# Editing a minibinder against a bacterial monooxygenase

An arginine stands out on the target, a bacterial antibiotic biosynthesis monooxygenase, offering a binder both a charged tip and a long stem to lie against. The site around it includes an acidic stretch of helix and patches of nonpolar side chains.

Target sequence: MILRSWHGVVPSRLGDAFDLYFRKVVIDEIEDLPGNLGVFFRLETQGEFTHIFLITYWDCWASIRRFAGANAHMAVTYPDDLKYELISDPIVLHQECLTIQPWYGES

Starting binder, 70 residues in four helices: MTIEEFHRRFTELKVETKAAMRAPDDERLEQKKAEARELYEEMQRQRPDLLAAYLAENPKQAAFLSLVQR

Predicted structure:
Amino acid sequence: MILRSWHGVVPSRLGDAFDLYFRKVVIDEIEDLPGNLGVFFRLETQGEFTHIFLITYWDCWASIRRFAGANAHMAVTYPDDLKYELISDPIVLHQECLTIQPWYGES
Amino acid sequence: MTIEEFHRRFTELKVETKAAMRAPDDERLEQKKAEARELYEEMQRQRPDLLAAYLAENPKQAAFLSLVQR
């Protein structure tokens, strides 16, 4: 399993609109792709800026490359991101990991 | 080509592209992405006004266009 971690920032005045846009468009598309195993998505408002944390889970590198293209370690950005004044981290982090059983039961 | 015909064909290509991602190699995937780019380019040449409005109103289709272009 491979984790793909991304971070971005929008002005807080656009945070609610970005949340709706990102969930309906970006996250929904990622979750529908073959090889995607799940998504963690969180917005956190810190004063005038709202931070976006996205972790996507993938079965293999080939699935990531089909999503992200040839430059898989660079962030994927969308045309409509500009409407929200998104400042994207240009680089994403990939981590190969094992699934860990939760302490409270079966997964 | 009408925007309704573009929508139908582009949506079919989106379904076929996602199905092609399950194949053992990427040959069919790249073929479907190329077909989607060609359809977009044809519509952009014929009616750029209708296409721009369509993509603004259909952000999921704009996201698919972004995927086929990368």

That arginine is target R66, and the acids are target D28, E29 and D32. At each step, a script alters the template, meaning the best design so far. Changes carry forward only when they yield a new template. All structures and outcomes here are model predictions, and experiments might show something different.

## Step 1: M21D

Binder M21, in helix 1, rests against target L33, P34 and R66, and its backbone hydrogen-bonds to that arginine. What happens with aspartate here?

Result: Predicted binding is much weaker, and the binder has no reliable placement. A short, charged side chain probably cannot cover the nonpolar patch, even with an arginine nearby.

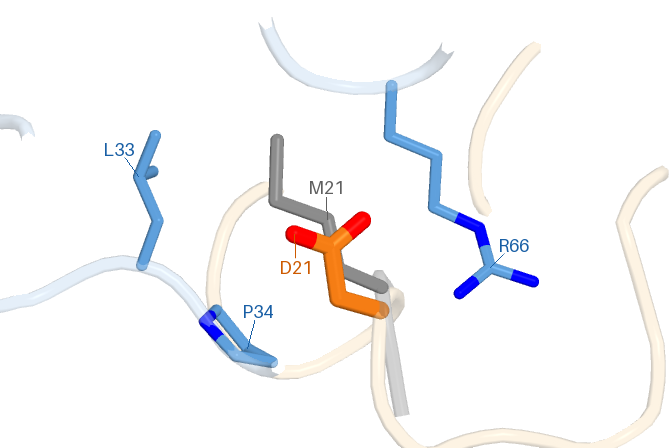
M21D laid onto the template's pose, with the old side chain gray, the new one orange, and target L33, P34 and R66 blue. Each close-up shows one of several predicted models, with close polar atoms joined by dashes; the discussion ignores those that don't recur across predictions.

## Step 2: P24A

Binder P24 sits in a loop, with no consistent target contact. Does replacing it with alanine matter?

Result: Predicted binding is about the same, so proline stays. Alanine grazes target R66, and the backbone hydrogen bond from binder M21 disappears at no apparent cost.

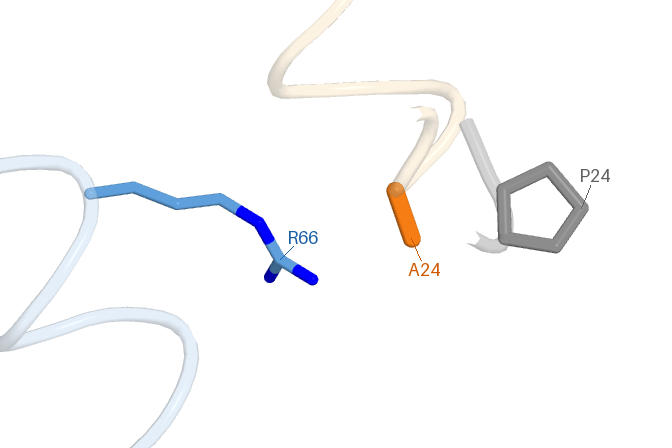
P24A beside target R66, with the old binder laid onto the new pose.

## Step 3: D26E

Binder D26, in helix 2, forms a salt bridge with target R66. How does glutamate, one carbon longer, compare?

Result: The change is expected to hurt. The salt bridge survives, though the longer side chain may fit it less comfortably. Binder M21 loses its backbone hydrogen bond, but step 2 suggests that matters little.

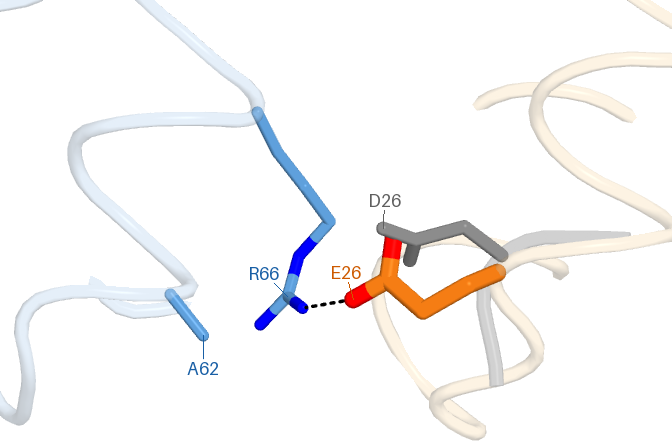
D26E with target A62 and R66.

## Step 4: D26N and R70K

Binder D26 pairs with target R66. Binder R70, at the chain's end, hydrogen-bonds to the backbone of target F67 and touches target A68 and V76. Can asparagine and lysine fill these roles?

Result: This design is predicted to bind much more weakly, with no clear docking position. Asparagine lacks the negative charge and lysine lacks arginine's broad hydrogen-bonding tip, so either could be responsible.

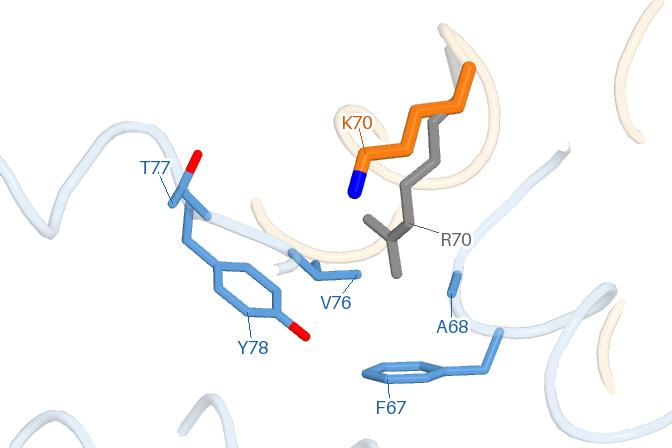
R70K overlaid on the template's pose, near target F67, A68 and V76.

## Step 5: K18Q and R22F

In helix 1, binder K18 forms salt bridges with target E29 and D32, while binder R22 leans on target P34. What follows when both become neutral?

Result: Predicted binding is far weaker, and the arrangement of the complex is uncertain. Losing positive charge opposite the target's acids is a plausible cause, though the changes cannot be judged separately.

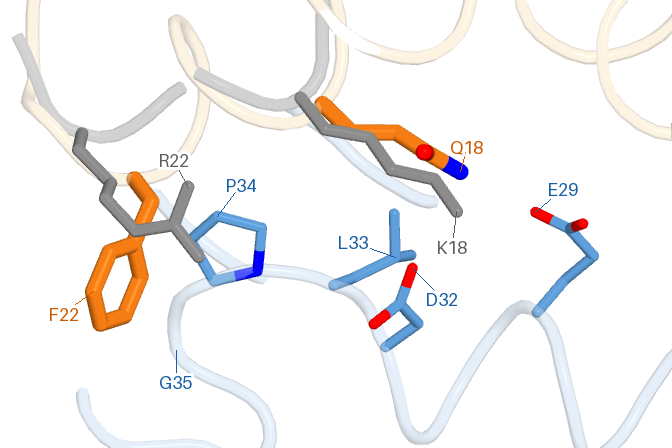
K18Q and R22F overlaid on the template's pose, near target E29, D32 and P34.

## Step 6: L50E and A62G

Neither binder L50, in helix 3, nor binder A62, in helix 4, keeps regular contact with the target. What do glutamate and glycine do there?

Result: The design is predicted to bind more tightly and becomes the template. Binder E50 makes no lasting contact, and binder G62 only brushes target P79. Elsewhere, binder R22 gains a salt bridge with target D32, binder P24 settles against target R66, and binder M21 loses its backbone hydrogen bond. A small shift in seating may explain the gain, but neither change can take the credit alone.

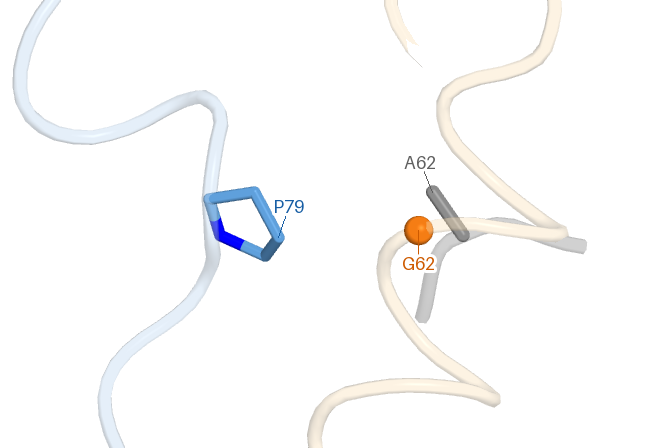
A62G beside target P79.

## Step 7: M21R and R22W

Binder M21 covers target L33, P34 and R66, while binder R22 meets target D32 and P34. How do arginine and tryptophan fare in their places?

Result: The pair is predicted to weaken binding greatly, leaving no dependable complex. Arginine at binder position 21 may be repelled by target R66 and, like aspartate, puts charge on a nonpolar patch. Tryptophan also cannot keep the salt bridge to target D32.

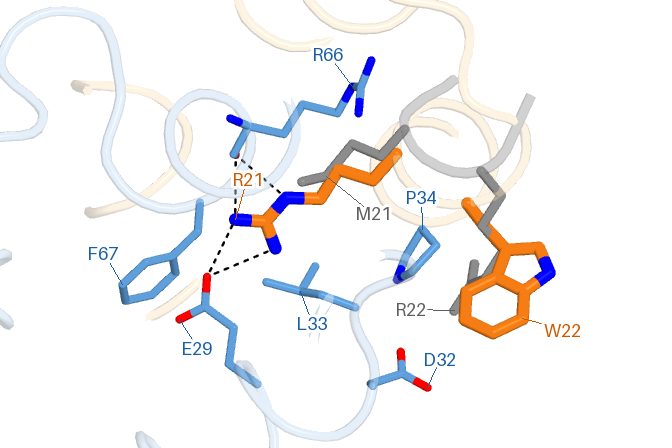
M21R and R22W with target D32, L33, P34 and R66.

## Step 8: K60H and R70E

Binder K60, in helix 4, lies against target K24 and V25, and binder R70 meets target F67, A68 and V76. What is the effect of histidine and glutamate?

Result: The variant is predicted to bind much worse and cannot be placed with confidence. Glutamate cannot donate arginine's hydrogen bond, and histidine has less reach than lysine, so both might contribute.

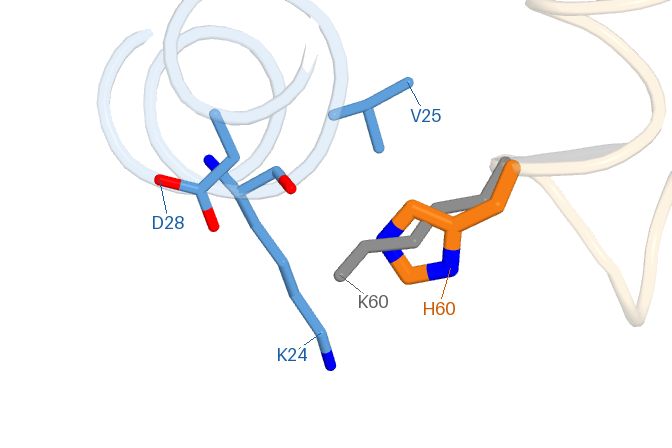
K60H overlaid on the template's pose, near target K24, V25 and D28.

## Step 9: F64K

Binder F64, in helix 4, has no persistent contact with the target. Does lysine make a difference?

Result: Predicted binding is much weaker, with no settled binding mode. Target contacts do not explain this. Perhaps the aromatic ring supports the binder's own fold.

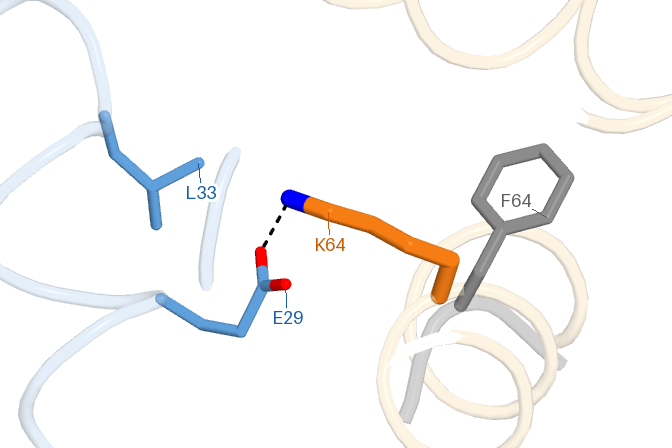
F64K with target E29 and L33.

## Step 10: A63L

Binder A63, in helix 4, touches target Y78. What comes of a larger nonpolar side chain?

Result: Leucine is predicted to strengthen binding and joins the template. It reaches target V25, V26 and E29 as well as Y78, probably filling space that alanine leaves empty. Binder K60 gains contact and a salt bridge with target E29, and binder L67 now meets target F67, although binder R22 loses its bridge to target D32.

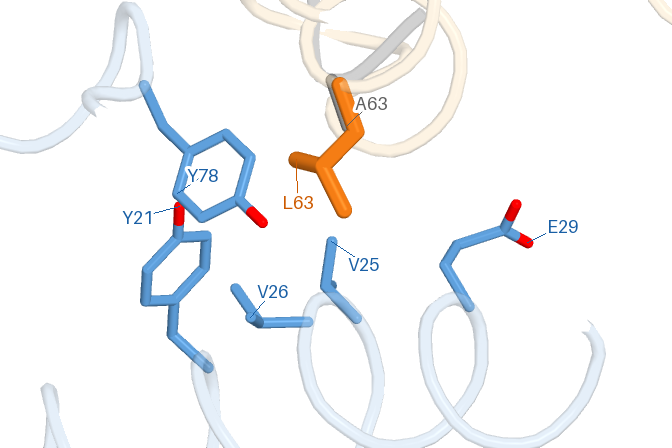
A63L among target V25, V26, E29 and Y78.

## Step 11: K60G

Binder K60 now runs along target V25, D28 and E29, forming salt bridges with the acids. What if it becomes glycine?

Result: The design is predicted to bind more weakly. Glycine only skims target V25, so the loss of charge pairing and surface contact is the likely cause. Glycine may also loosen the helix.

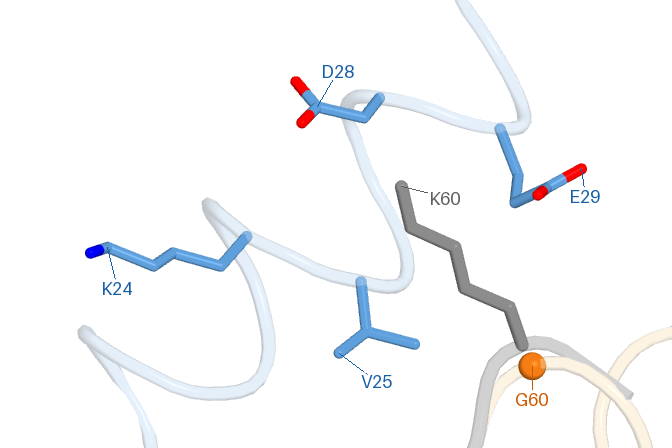
K60G with target K24, V25, D28 and E29.

## Step 12: L67K

Binder L67, in helix 4, sits against target F67. How does lysine do in this spot?

Result: The change is expected to hurt considerably. Lysine hydrogen-bonds to the backbone of target R66 but gives up the contact with target F67. The new polar bond apparently cannot repay the lost nonpolar fit.

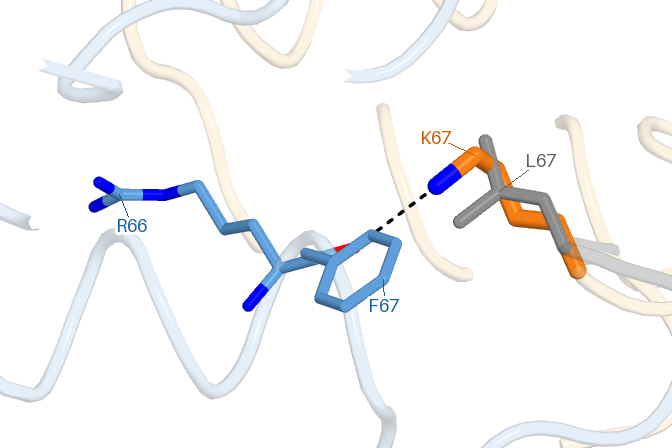
L67K beside target R66 and F67.

## Step 13: L63V

Binder L63 contacts target V25, V26, E29 and Y78. What happens when it is trimmed to valine?

Result: Predicted binding is stronger, and valine enters the template. It keeps those contacts except target V25. Binder R70 now also lies against target F67, while binder K60 loses its salt bridge with target E29. Taken with step 10, this suggests that valine fills more space than alanine yet seats more easily than leucine.

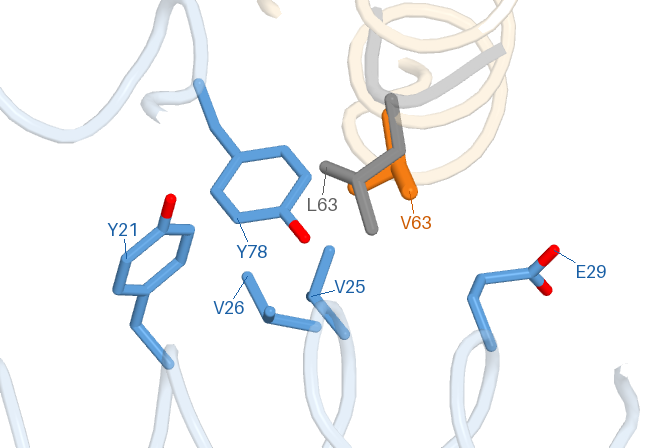
L63V among target V25, V26, E29 and Y78.

## Step 14: S66L

Binder S66, in helix 4, hydrogen-bonds to the backbone of target T77 and touches target Y78. How does leucine compare?

Result: This variant is predicted to bind far worse, and its position on the target is unresolved. Leucine has no hydroxyl for the hydrogen bond and may be too bulky so near the target's backbone.

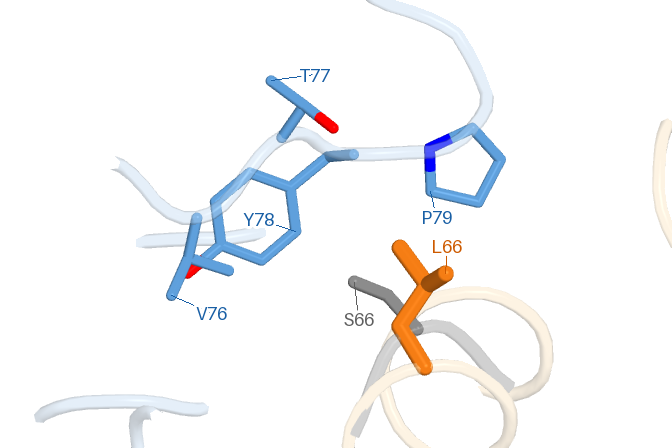
S66L with target V76, T77, Y78 and P79.

## Step 15: R70E

Binder R70 hydrogen-bonds to the backbone of target F67 and lies across target F67, A68 and V76. What does reversing its charge do on its own?

Result: It is predicted to weaken binding sharply, with no trustworthy placement. Arginine probably donates its hydrogen bond to a backbone carbonyl, which glutamate cannot do. This change could account for step 8, leaving the effect of K60H unknown.

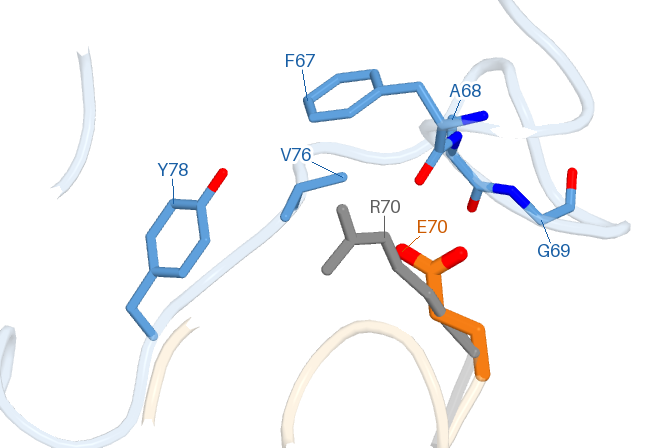
R70E overlaid on the template's pose, near target F67, A68 and V76.

## Step 16: S66R and L67Q

Binder S66 meets target T77 and Y78, and binder L67 meets target F67. Do long polar side chains suit these positions?

Result: Predicted binding is much weaker, and no well-defined complex emerges. Crowding at binder position 66 and lost nonpolar contact at 67 would agree with steps 14 and 12, but their shares are unknown.

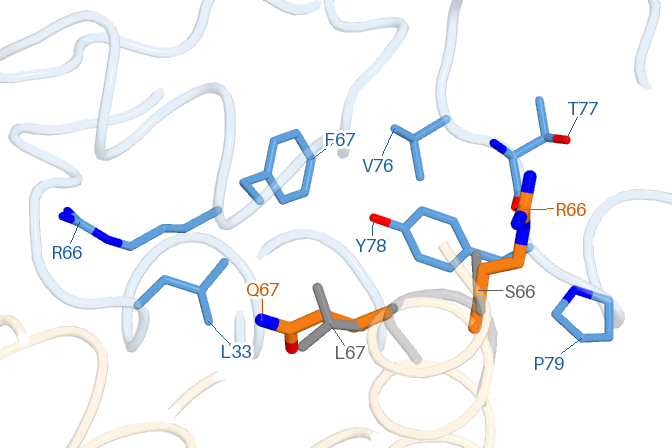
S66R and L67Q with target F67, T77 and Y78.

## Step 17: E16Q

Binder E16, in helix 1, makes no sustained target contact. What follows from removing its charge?

Result: Predicted binding is essentially unchanged, and the template keeps glutamate. Glutamine does not engage the target either. Binder K18 gains contact with target L33, and the backbones of binder M21 and A23 hydrogen-bond to target R66. Meanwhile binder P24, S66 and R70 each lose an interaction, so the shifts may cancel.

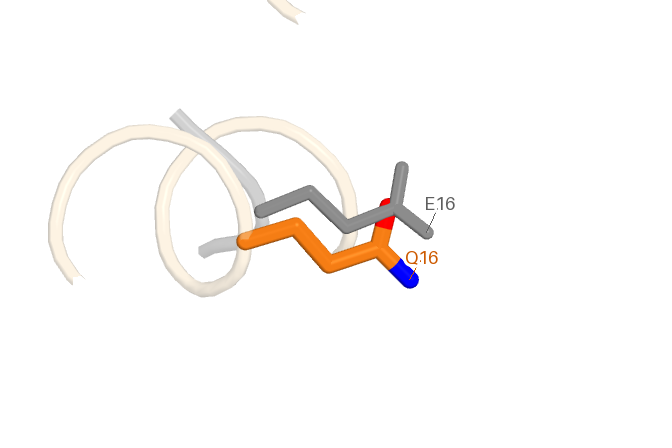
E16Q, with no target residue close enough to draw.

## Step 18: K14Y and D26Y

Binder K14, in helix 1, forms a salt bridge with target E29, as binder D26 does with target R66. What happens with tyrosine at both positions?

Result: The design is predicted to bind much more weakly, with no convincing fit. Neutral, bulky rings cannot form those salt bridges, which is a likely cause, though neither change is isolated.

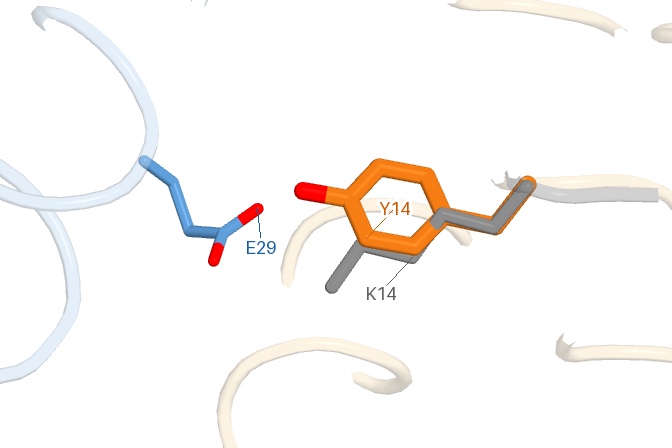
K14Y overlaid on the template's pose, beside target E29.

## The final design

The best design is the template from step 13, carrying L50E, A62G and A63V, the last reached by way of leucine. It is predicted to bind much more tightly than the starting design, and its interface is modelled with confidence.

Final sequence: MTIEEFHRRFTELKVETKAAMRAPDDERLEQKKAEARELYEEMQRQRPDELAAYLAENPKQGVFLSLVQR

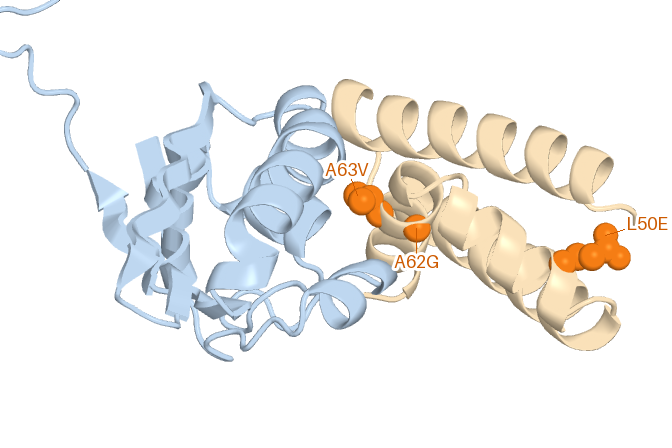
The final complex, with the target pale blue, the binder pale orange and the side chains that differ from the start as orange spheres.

## What this target wants from a binder

Around target R66, the predictions favor nonpolar cover paired with a short acid. Binder M21 spans target L33, P34 and R66, while binder P24 and L29 also flank the arginine. Binder D26 supplies the opposite charge and is preferred over glutamate.

Facing target D28, E29 and D32, they favor long, positive side chains: binder K14, K18 and K60. Only K60 is tested alone, so the case for the others is less direct.

Along helix 4 and the chain's end, they favor a medium-sized nonpolar residue at binder position 63, with valine ahead of leucine and leucine ahead of alanine. Binder position 66 suits a small hydrogen-bonding serine beside target T77, position 67 a leucine against target F67, and position 70 an arginine reaching the target's backbone.

The predictions argue against charge at binder position 21, lysine at 64 or 67, glycine at 60, bulk at 66 and an acid at 70. As F64K suggests, even a residue that does not engage the target can matter greatly to predicted binding.